Nanobody edits against a Pedobacter DUF2442 domain-containing protein

The target is a DUF2442 domain-containing protein from Pedobacter, in a sequence that may be one domain of it: MGKIEEPWEPFDIQVLIEGKWERLLVIPDREEPKYELFDQQTSVGLVWPEKTAQGKVWCAEGLIAKALVDQAGEQIDQYYLNKPE
The binder is a nanobody of 122 residues, and its starting sequence was: QVQLVESGGGLVQAGGSLRLSCAASGRGFNLIMMGWFRQAPGKERDIVAAILIDNGITYYADSVKGRFTISRDNAKNTVYLQMNSLKPEDTAVYYCNAIVYDTVINRFVLSWGQGTQVTVSS

In silico complex, binder last:
């Protein structure tokens, strides 16, 4: 049996979408550092960080505008930077 | 919690310029984004500009691109909106806003300032 995975708790972020502030739910993947974003019941897409020669960048899968990827990435990073232990 | 204080509004003739400031103060938060919205009488509050505090990436409404510039001074927890080539349709109450991470409740919180009036006369 042996393997223990700590599930990552979902959390909200607040992002600017088409001129309006929207609350999105972030659902972390259990095995990879990937994060599915939901606007209420609708998946917006999947985002994840990658390291490049120029540093960390946030990537996306789905119909996600770059502006949304940038905002989501920053807030996911800040959430984990400030997460209580 | 965060308090946002706007300044710099006023009356100006078309073609003129104004610079708005918004200072964030308080304890127990990290600034994530700041921005400006505006509301003309009888209209909904609309985005003007926003900036990600950490990396300086900016967003502008199409109606203000090339005329307005948002900027930040992270040492003062302050953002500015430089408004050039002002038009009568820019007349509105301008509201500062911020997304912060509240480190006490561990949530992202949207906060608004009280607003400052900008009036552009012809």
């Amino acid at each position: 049996m042996g393997k223990i995975e700590e599930p990552w708790e979902p959390f909200d972020i607040q992002v600017l979408i088409e001129g309006k502030w929207e609350r999105l739910l972030v659902i972390p993947d259990r095995e990879e550092p990937k994060y599915e974003l939901f606007d209420q019941q609708t998946s917006v897409g999947l985002v994840w960080p990658e390291k490049t020669a120029q540093g960390k960048v946030w990537c996306a899968e789905g119909l996600i505008a770059k502006a949304l990827v940038d905002q989501a990435g920053e807030q996911i990073d800040q959430y984990y930077l400030n997460k209580p232990e | 919690q965060v308090q946002l204080v706007e300044s710099g509004g006023g009356l100006v003739q078309a073609g003129g310029s104004l610079r708005l400031s918004c200072a964030a103060s308080g304890r127990g938060f990290n600034l994530i984004m700041m921005g400006w919205f505006r509301q003309a009488p009888g209209k909904e509050r609309d985005i003007v500009a926003a900036i990600l505090i950490d990396n300086g990436i900016t967003y502008y409404a199409d109606s203000v691109k090339g005329r307005f510039t948002i900027s930040r001074d992270n040492a003062k927890n302050t953002v500015y909106l430089q408004m050039n080539s002002l038009k009568p349709e820019d007349t509105a109450v301008y509201y500062c806003n911020a997304i912060v991470y509240d480190t006490v409740i561990n949530r992202f919180v949207l906060s608004w300032g009280q607003g400052t009036q900008v009036t552009v006369s012809s």

Numbering runs sequentially along each chain as shown, not by an antibody scheme. The site on the target joins a helical stretch, from A67 to L81, to strand residues D12, I13, Q14, L16 and W21, with nearby loops adding E6, G19, N82 and K83. It is a mixed surface: I13, L16 and W21 offer nonpolar contact, Q75 and Q78 are polar but uncharged, and D70 and E74 are acidic. The nanobody meets it with all three CDRs and a few framework residues. Structures and binding outcomes alike were computed by a prediction model; they are plausible estimates, and nothing here was measured. Edits were tried in sequence, each on the best design so far, called the parent sequence.

Step 1 made Y101L/N106R, both in CDR3. The edited design far outperformed its parent in silico and became the new parent sequence. Y101 had packed against the target's Y79 and N82; L101 packed against Q78 and N82. N106 had made only marginal contact, whereas the R106 side chain hydrogen-bonded to the backbone of Y79 and N82 and lay against Y79, K83 and P84. The longer, charged arginine probably helped by reaching more of the target, though the two edits were not separated.

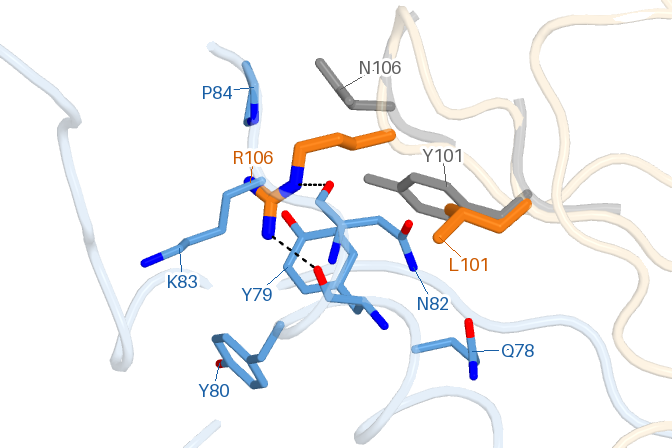
Close-up of Y101L and N106R with target residues Q78, Y79, Y80, N82, K83 and P84; the old side chains are gray, the new ones orange and the target's residues blue. These views use one predicted model apiece and draw its polar contacts as dashes; the text goes by what most predictions agree on, which may be fewer bonds.

Step 2 made D54E/R106P, in CDR2 and CDR3. Predicted affinity decreased, so the parent sequence was kept. E54 repeated what D54 had done, resting against the target's E74 with a like charge close by. P106 still touched Y79 and P84 but lost the arginine's hydrogen bonds and its contact with K83. Proline has no charged group to replace them, which may account for part of the drop.

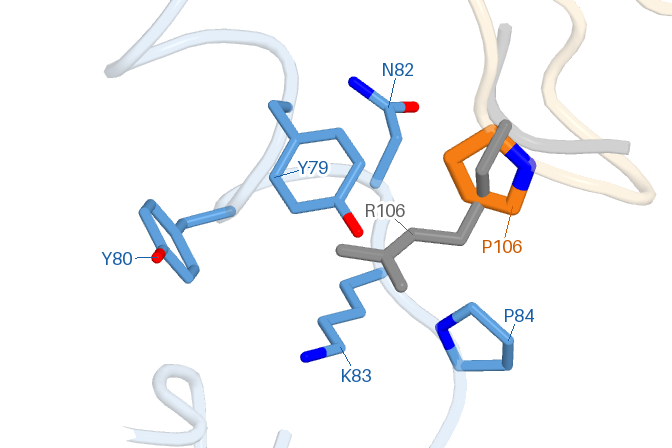
Close-up of R106P with target residues Y79, Y80, N82, K83 and P84.

Step 3 made L101Y/R106I in CDR3. Predicted affinity decreased greatly, and the edits were dropped. Y101 returned to Y79 and N82, giving up Q78, while I106 kept only P84 from the arginine's set of contacts. Isoleucine cannot form the side-chain hydrogen bonds that R106 made, a likely cost, but the share owed to each edit is unknown.

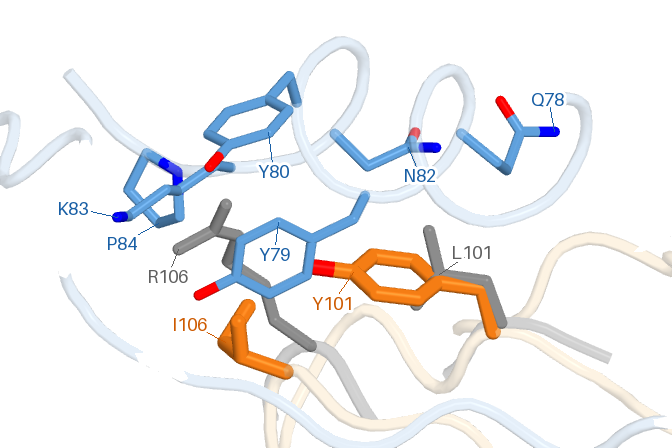
Close-up of L101Y and R106I with target residues Q78, Y79, Y80, N82, K83 and P84.

Step 4 made F108Y/L110F, near the end of CDR3. The result was a large decrease in predicted affinity, and the parent sequence stood. Before the edits, F108 packed against the target's I13, Q75 and Y79, with its backbone hydrogen-bonded to Q14, and L110 packed against W21. Afterward neither residue was placed with enough confidence to read its contacts. The added hydroxyl and the bulkier ring may both fit poorly in this nonpolar area, but the model does not show how.

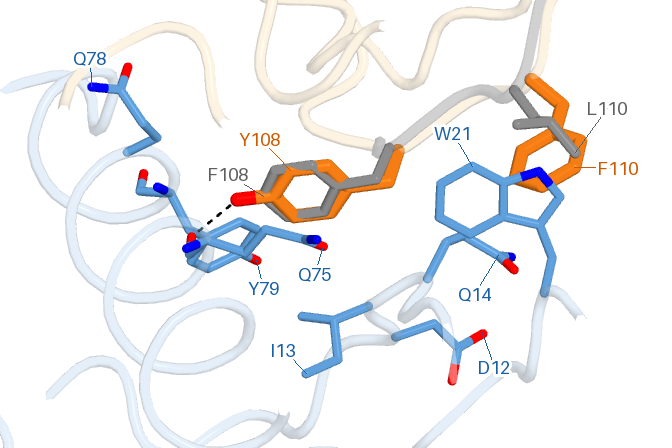
Close-up of F108Y and L110F with target residues D12, I13, Q14, W21, Q75, Q78 and Y79.

Step 5 made N30R/D54R, in CDR1 and CDR2. This design outperformed its parent in silico and replaced it. N30 had hydrogen-bonded to the target's N82; R30 did so to Q78 instead. D54 had sat near E74 with the same negative charge, while R54 formed a salt bridge with E74 and still packed against it. Turning a like-charge pair into an opposite-charge pair is a reasonable explanation, although R30 arrived at the same time.

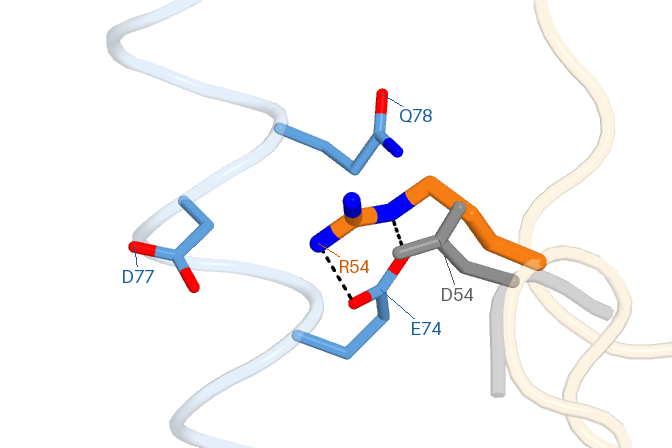
Close-up of D54R with target residues E74, D77 and Q78.

Step 6 made R30L/V109Y, in CDR1 and CDR3. Predicted affinity was essentially unchanged, and the parent sequence was retained. L30 packed against the target's Q78 where R30 had hydrogen-bonded to it. V109 had no steady contact, and Y109 only grazed Q14. Nonpolar contact at position 30 may have made up for the lost hydrogen bond, but there were also shifts elsewhere, including the loss of M33's packing on W21.

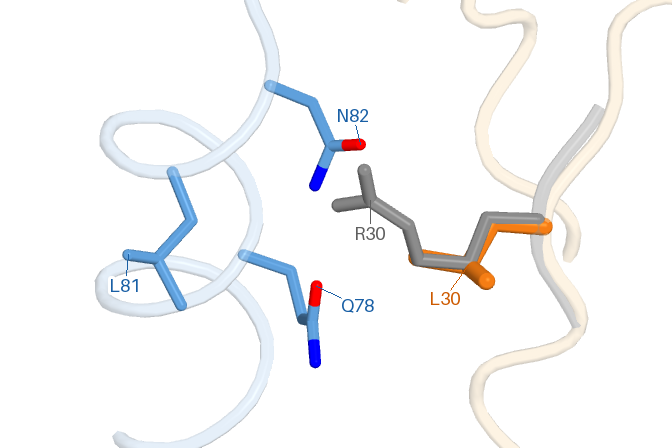
Close-up of R30L with target residues Q78, L81 and N82.

Step 7 made I57V/R106G, in CDR2 and CDR3. The model saw no real difference in affinity, and neither edit was carried forward. V57 kept only a slight touch on the target's D70, which I57 had packed against. G106 gave up a salt bridge with E5, a side-chain hydrogen bond to the backbone of Y79, and packing on Y79 and K83. A new hydrogen bond from T103's backbone to N82 may have offset some of this; otherwise the contacts do not explain so level a result.

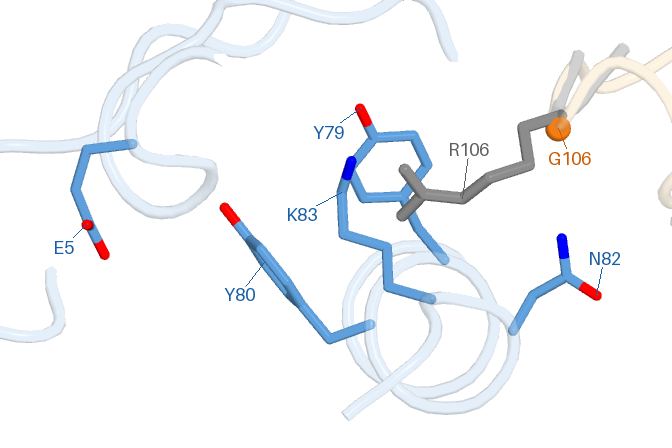
Close-up of R106G with target residues E5, Y79, Y80, N82 and K83.

Step 8 made I57F/F108A, in CDR2 and CDR3. Predicted affinity fell sharply, leaving the parent sequence in place. F57 still packed against the target's D70. F108 had covered F11, I13, Q75 and Y79, but A108 reached only I13. Losing the large aromatic side chain is the likeliest cause, with the caveat that I57F was present too.

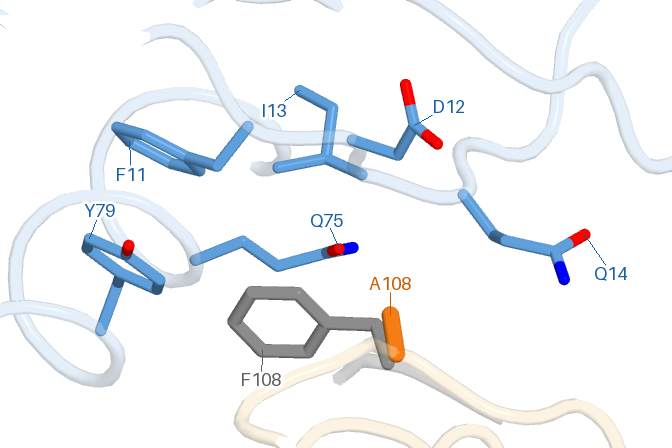
Close-up of F108A with target residues F11, D12, I13, Q14, Q75 and Y79.

Step 9 made F108Y/V109P in CDR3. The pair underperformed the parent sequence in silico and was set aside. Y108 kept its packing on the target's I13 and Q75, and its side chain hydrogen-bonded to the backbone of Q75 and Y79. P109 merely brushed Q14. Extra hydrogen bonds did not bring a gain, perhaps because the tyrosine's polar group suits this largely nonpolar contact less well.

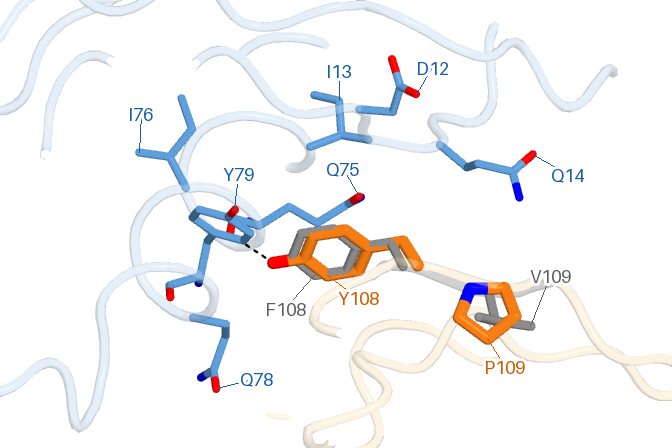
Close-up of F108Y and V109P with target residues D12, I13, Q14, Q75, I76, Q78 and Y79.

Step 10 made R30Q/N97Y, in CDR1 and CDR3. Predicted affinity decreased, and the parent sequence remained. Q30 only skimmed the target's Q78, without the hydrogen bond R30 had made. Y97 packed against W21 as N97 had, but M33 and I99 both lost their packing on that tryptophan. The bulkier tyrosine may have crowded its neighbors there.

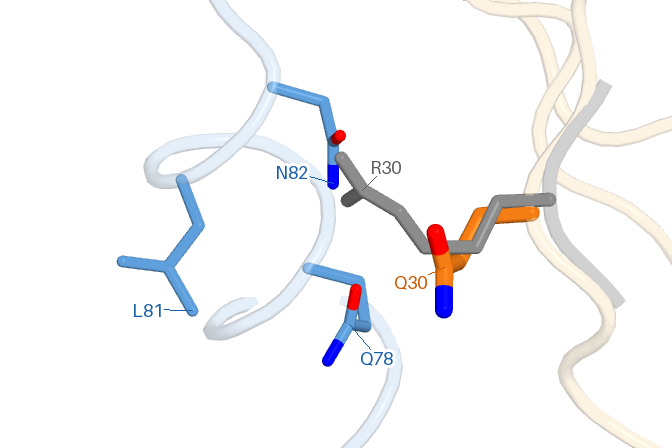
Close-up of R30Q with target residues Q78, L81 and N82.

Step 11 made N97I/F108L in CDR3. The outcome was a large drop in predicted affinity, so the edits went no further. I97 still packed against the target's W21. L108 held on to I13 but lost F11, Q75 and Y79. Leucine is nonpolar like phenylalanine but smaller and not aromatic, which probably left part of the surface uncovered.

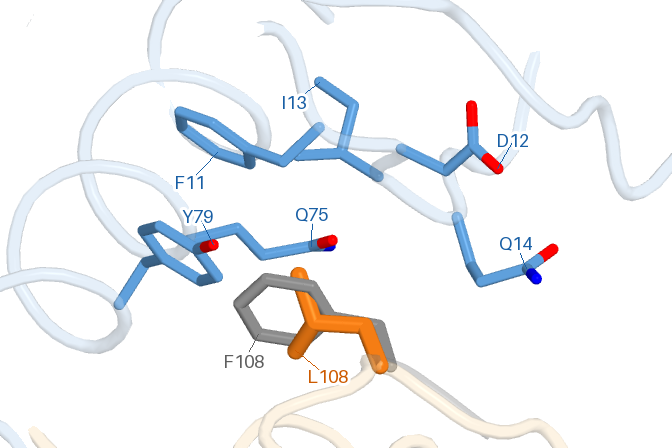
Close-up of F108L with target residues F11, D12, I13, Q14, Q75 and Y79.

Step 12 made M33L/F108M, in CDR1 and CDR3. The model ranked this design below its parent, which stayed in use. M108 preserved contact with the target's I13, Q75 and Y79, missing only F11. L33 kept W21 and Q71 but lost L16. Both replacements are nonpolar, so the decrease may reflect poorer fit rather than polarity.

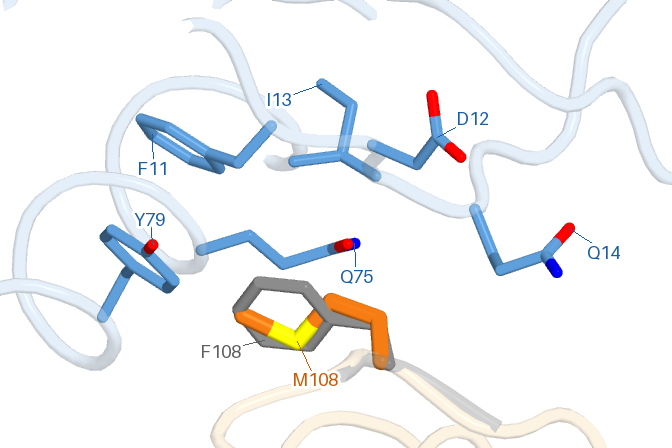
Close-up of F108M with target residues F11, D12, I13, Q14, Q75 and Y79.

Step 13 made I99V/V109S in CDR3. Predicted affinity held steady, and the parent sequence was not replaced. V99 packed against the target's Q14 and W21 just as I99 had. S109 lightly touched Q14, where V109 had no steady contact. Valine is only slightly smaller than isoleucine, consistent with the small effect.

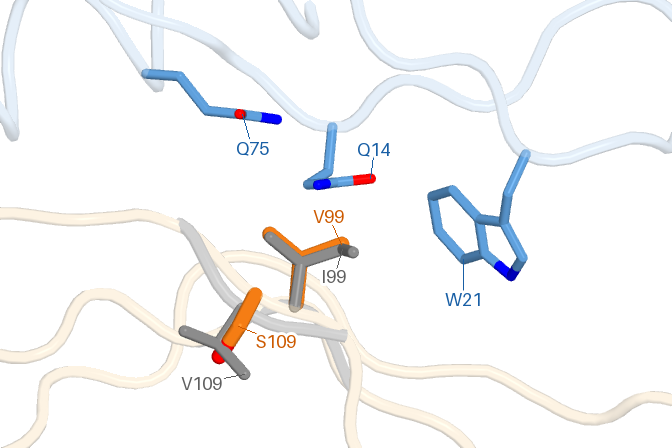
Close-up of I99V and V109S with target residues Q14, W21 and Q75.

Step 14 made L52F/Y59D, both in CDR2. Predicted affinity went down, and the parent sequence was kept. F52 packed against the target's D70 and E74 and added Q71. Y59 had packed against A67, but D59 made no steady contact. Replacing a large aromatic side chain with a small, charged one beside an alanine is a plausible cause; M33 also lost its packing on L16 and W21.

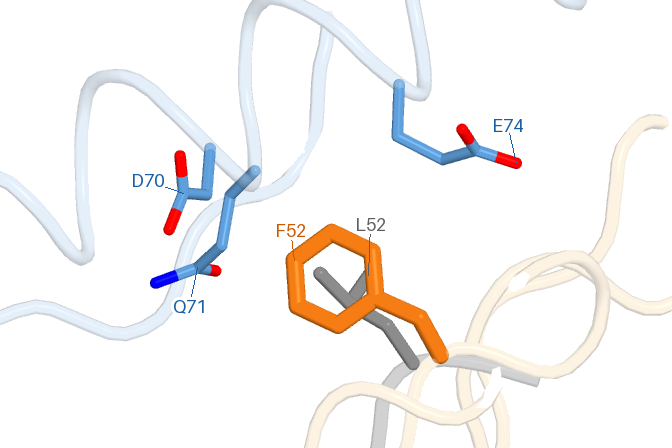
Close-up of L52F with target residues D70, Q71 and E74.

Step 15 made I99P/R106N in CDR3. The edited design underperformed in silico and was not adopted. P99 kept the target's W21 but lost Q14. N106 held the hydrogen bond to the backbone of Y79 and gained one to N82, but as an uncharged residue it could not keep the salt bridge with E5. Either loss could have contributed.

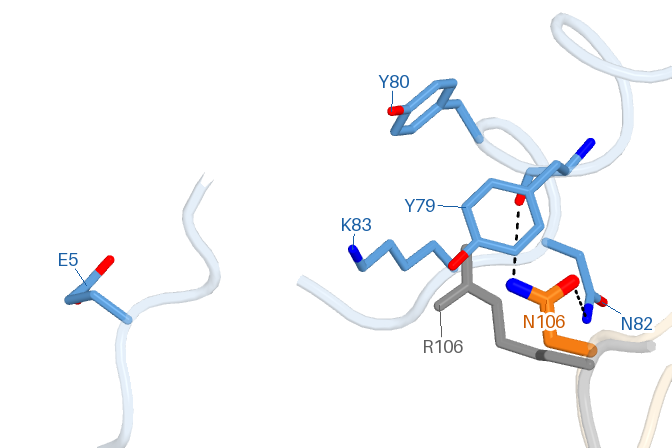
Close-up of R106N with target residues E5, Y79, Y80, N82 and K83.

Step 16 made I57A/F108W, in CDR2 and CDR3. Predicted affinity dropped by a wide margin, and the parent sequence continued. Neither A57 nor W108 was placed confidently, so the new contacts cannot be read. Tryptophan is aromatic but larger than phenylalanine, and may be too big for the space F108 occupied; the smaller A57 may also have hurt.

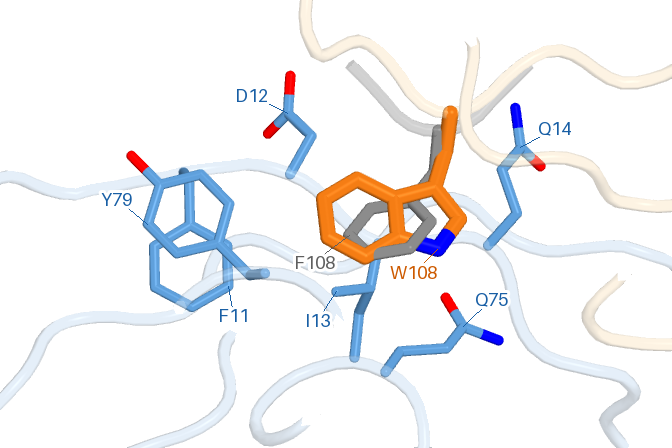
Close-up of F108W with target residues F11, D12, I13, Q14, Q75 and Y79.

Step 17 made T58A/I99L, in CDR2 and CDR3. Predicted affinity increased, and the edited design became the parent sequence. Position 58 had no steady contact with the target before or after. L99 kept the packing on Q14 and W21 and added Q75. Leucine's different shape probably suits this patch, and N97 also gained a hydrogen bond to W21.

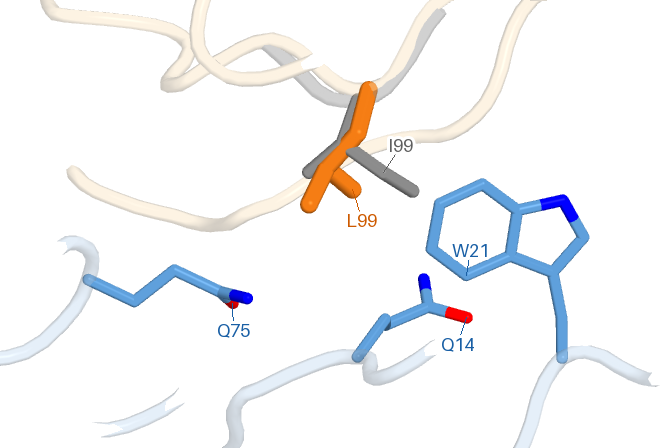
Close-up of I99L with target residues Q14, W21 and Q75.

Step 18 made L99Y/L101H in CDR3. The model predicted a large loss of affinity, and both edits were discarded. Y99 kept all of L99's packing and its side chain added hydrogen bonds to Q75 and to the backbone of Q14. H101, however, lost the target's Q78, and R106 lost its contacts with E6 and Y79. The more polar histidine may suit position 101 poorly, but Y99 cannot be cleared.

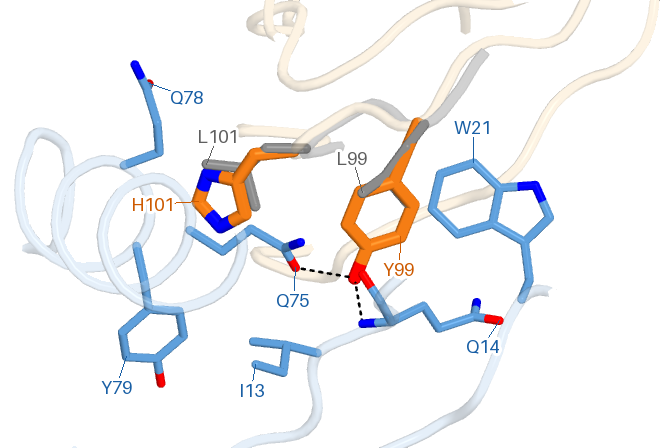
Close-up of L99Y and L101H with target residues I13, Q14, W21, Q75, Q78 and Y79.

Step 19 made R54I/R106I, in CDR2 and CDR3. Predicted affinity barely moved, so the parent sequence was left as it was. I54 still packed against the target's E74 without the salt bridge. I106 packed against Y79 and N82 but lost the arginine's salt bridge with E6 and its hydrogen bond to the backbone of Y79. Nonpolar packing may have compensated, though the contacts alone would have suggested a loss.

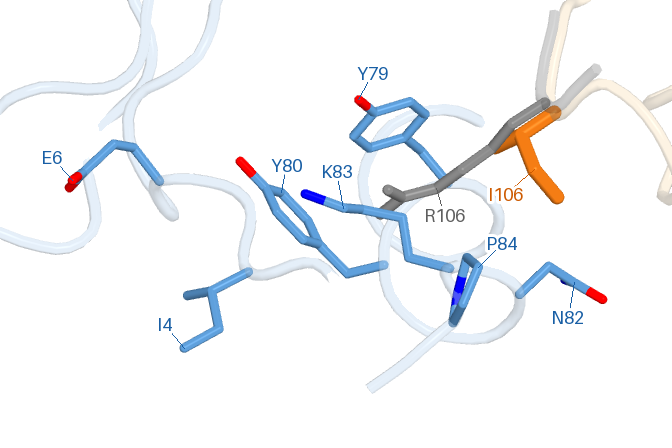
Close-up of R106I with target residues I4, E6, Y79, Y80, N82, K83 and P84.

The best design overall was the one from step 17, predicted to bind far better than the start. It carries N30R, D54R, T58A, I99L, Y101L and N106R: QVQLVESGGGLVQAGGSLRLSCAASGRGFRLIMMGWFRQAPGKERDIVAAILIRNGIAYYADSVKGRFTISRDNAKNTVYLQMNSLKPEDTAVYYCNALVLDTVIRRFVLSWGQGTQVTVSS

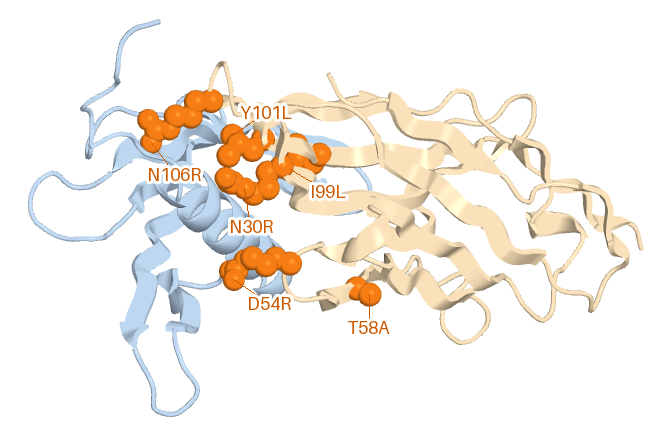
The whole final complex, with the target in pale blue, the binder in pale orange and the side chains that differ from the start as orange spheres.

What this target wants, as far as the predictions go, is a nonpolar CDR3 core with suitable polar contacts around it. Every step changed two residues, so these lessons concern patterns, not isolated effects. The clearest is at F108, which meets the target's I13, Q75 and Y79: tyrosine, alanine, leucine, methionine and tryptophan all came with decreases. The predictions favor keeping phenylalanine.

Beside it, position 99 favors a nonpolar, branched side chain against Q14 and W21. Leucine came with a gain and valine with no change, while proline and tyrosine accompanied losses. Leucine also looks suitable at 101, next to Q78; tyrosine and histidine there came with large decreases. N97, M33 and L110 complete the contact with W21, and the few replacements tried there brought no gain. In CDR2, L52, I57 and Y59 cover D70, E74 and A67. Valine was tolerated at 57, but an acidic residue at 59 is best avoided.

Arginines at 30, 54 and 106 arrived with gains and can reach Q78, E74 and the E6 and Y79 area. Their charge is favored rather than shown to be essential, since leucine at 30, isoleucine at 54, and glycine or isoleucine at 106 each appeared in a pair that left predicted affinity level. An acidic residue at 54, facing E74, is the less promising choice.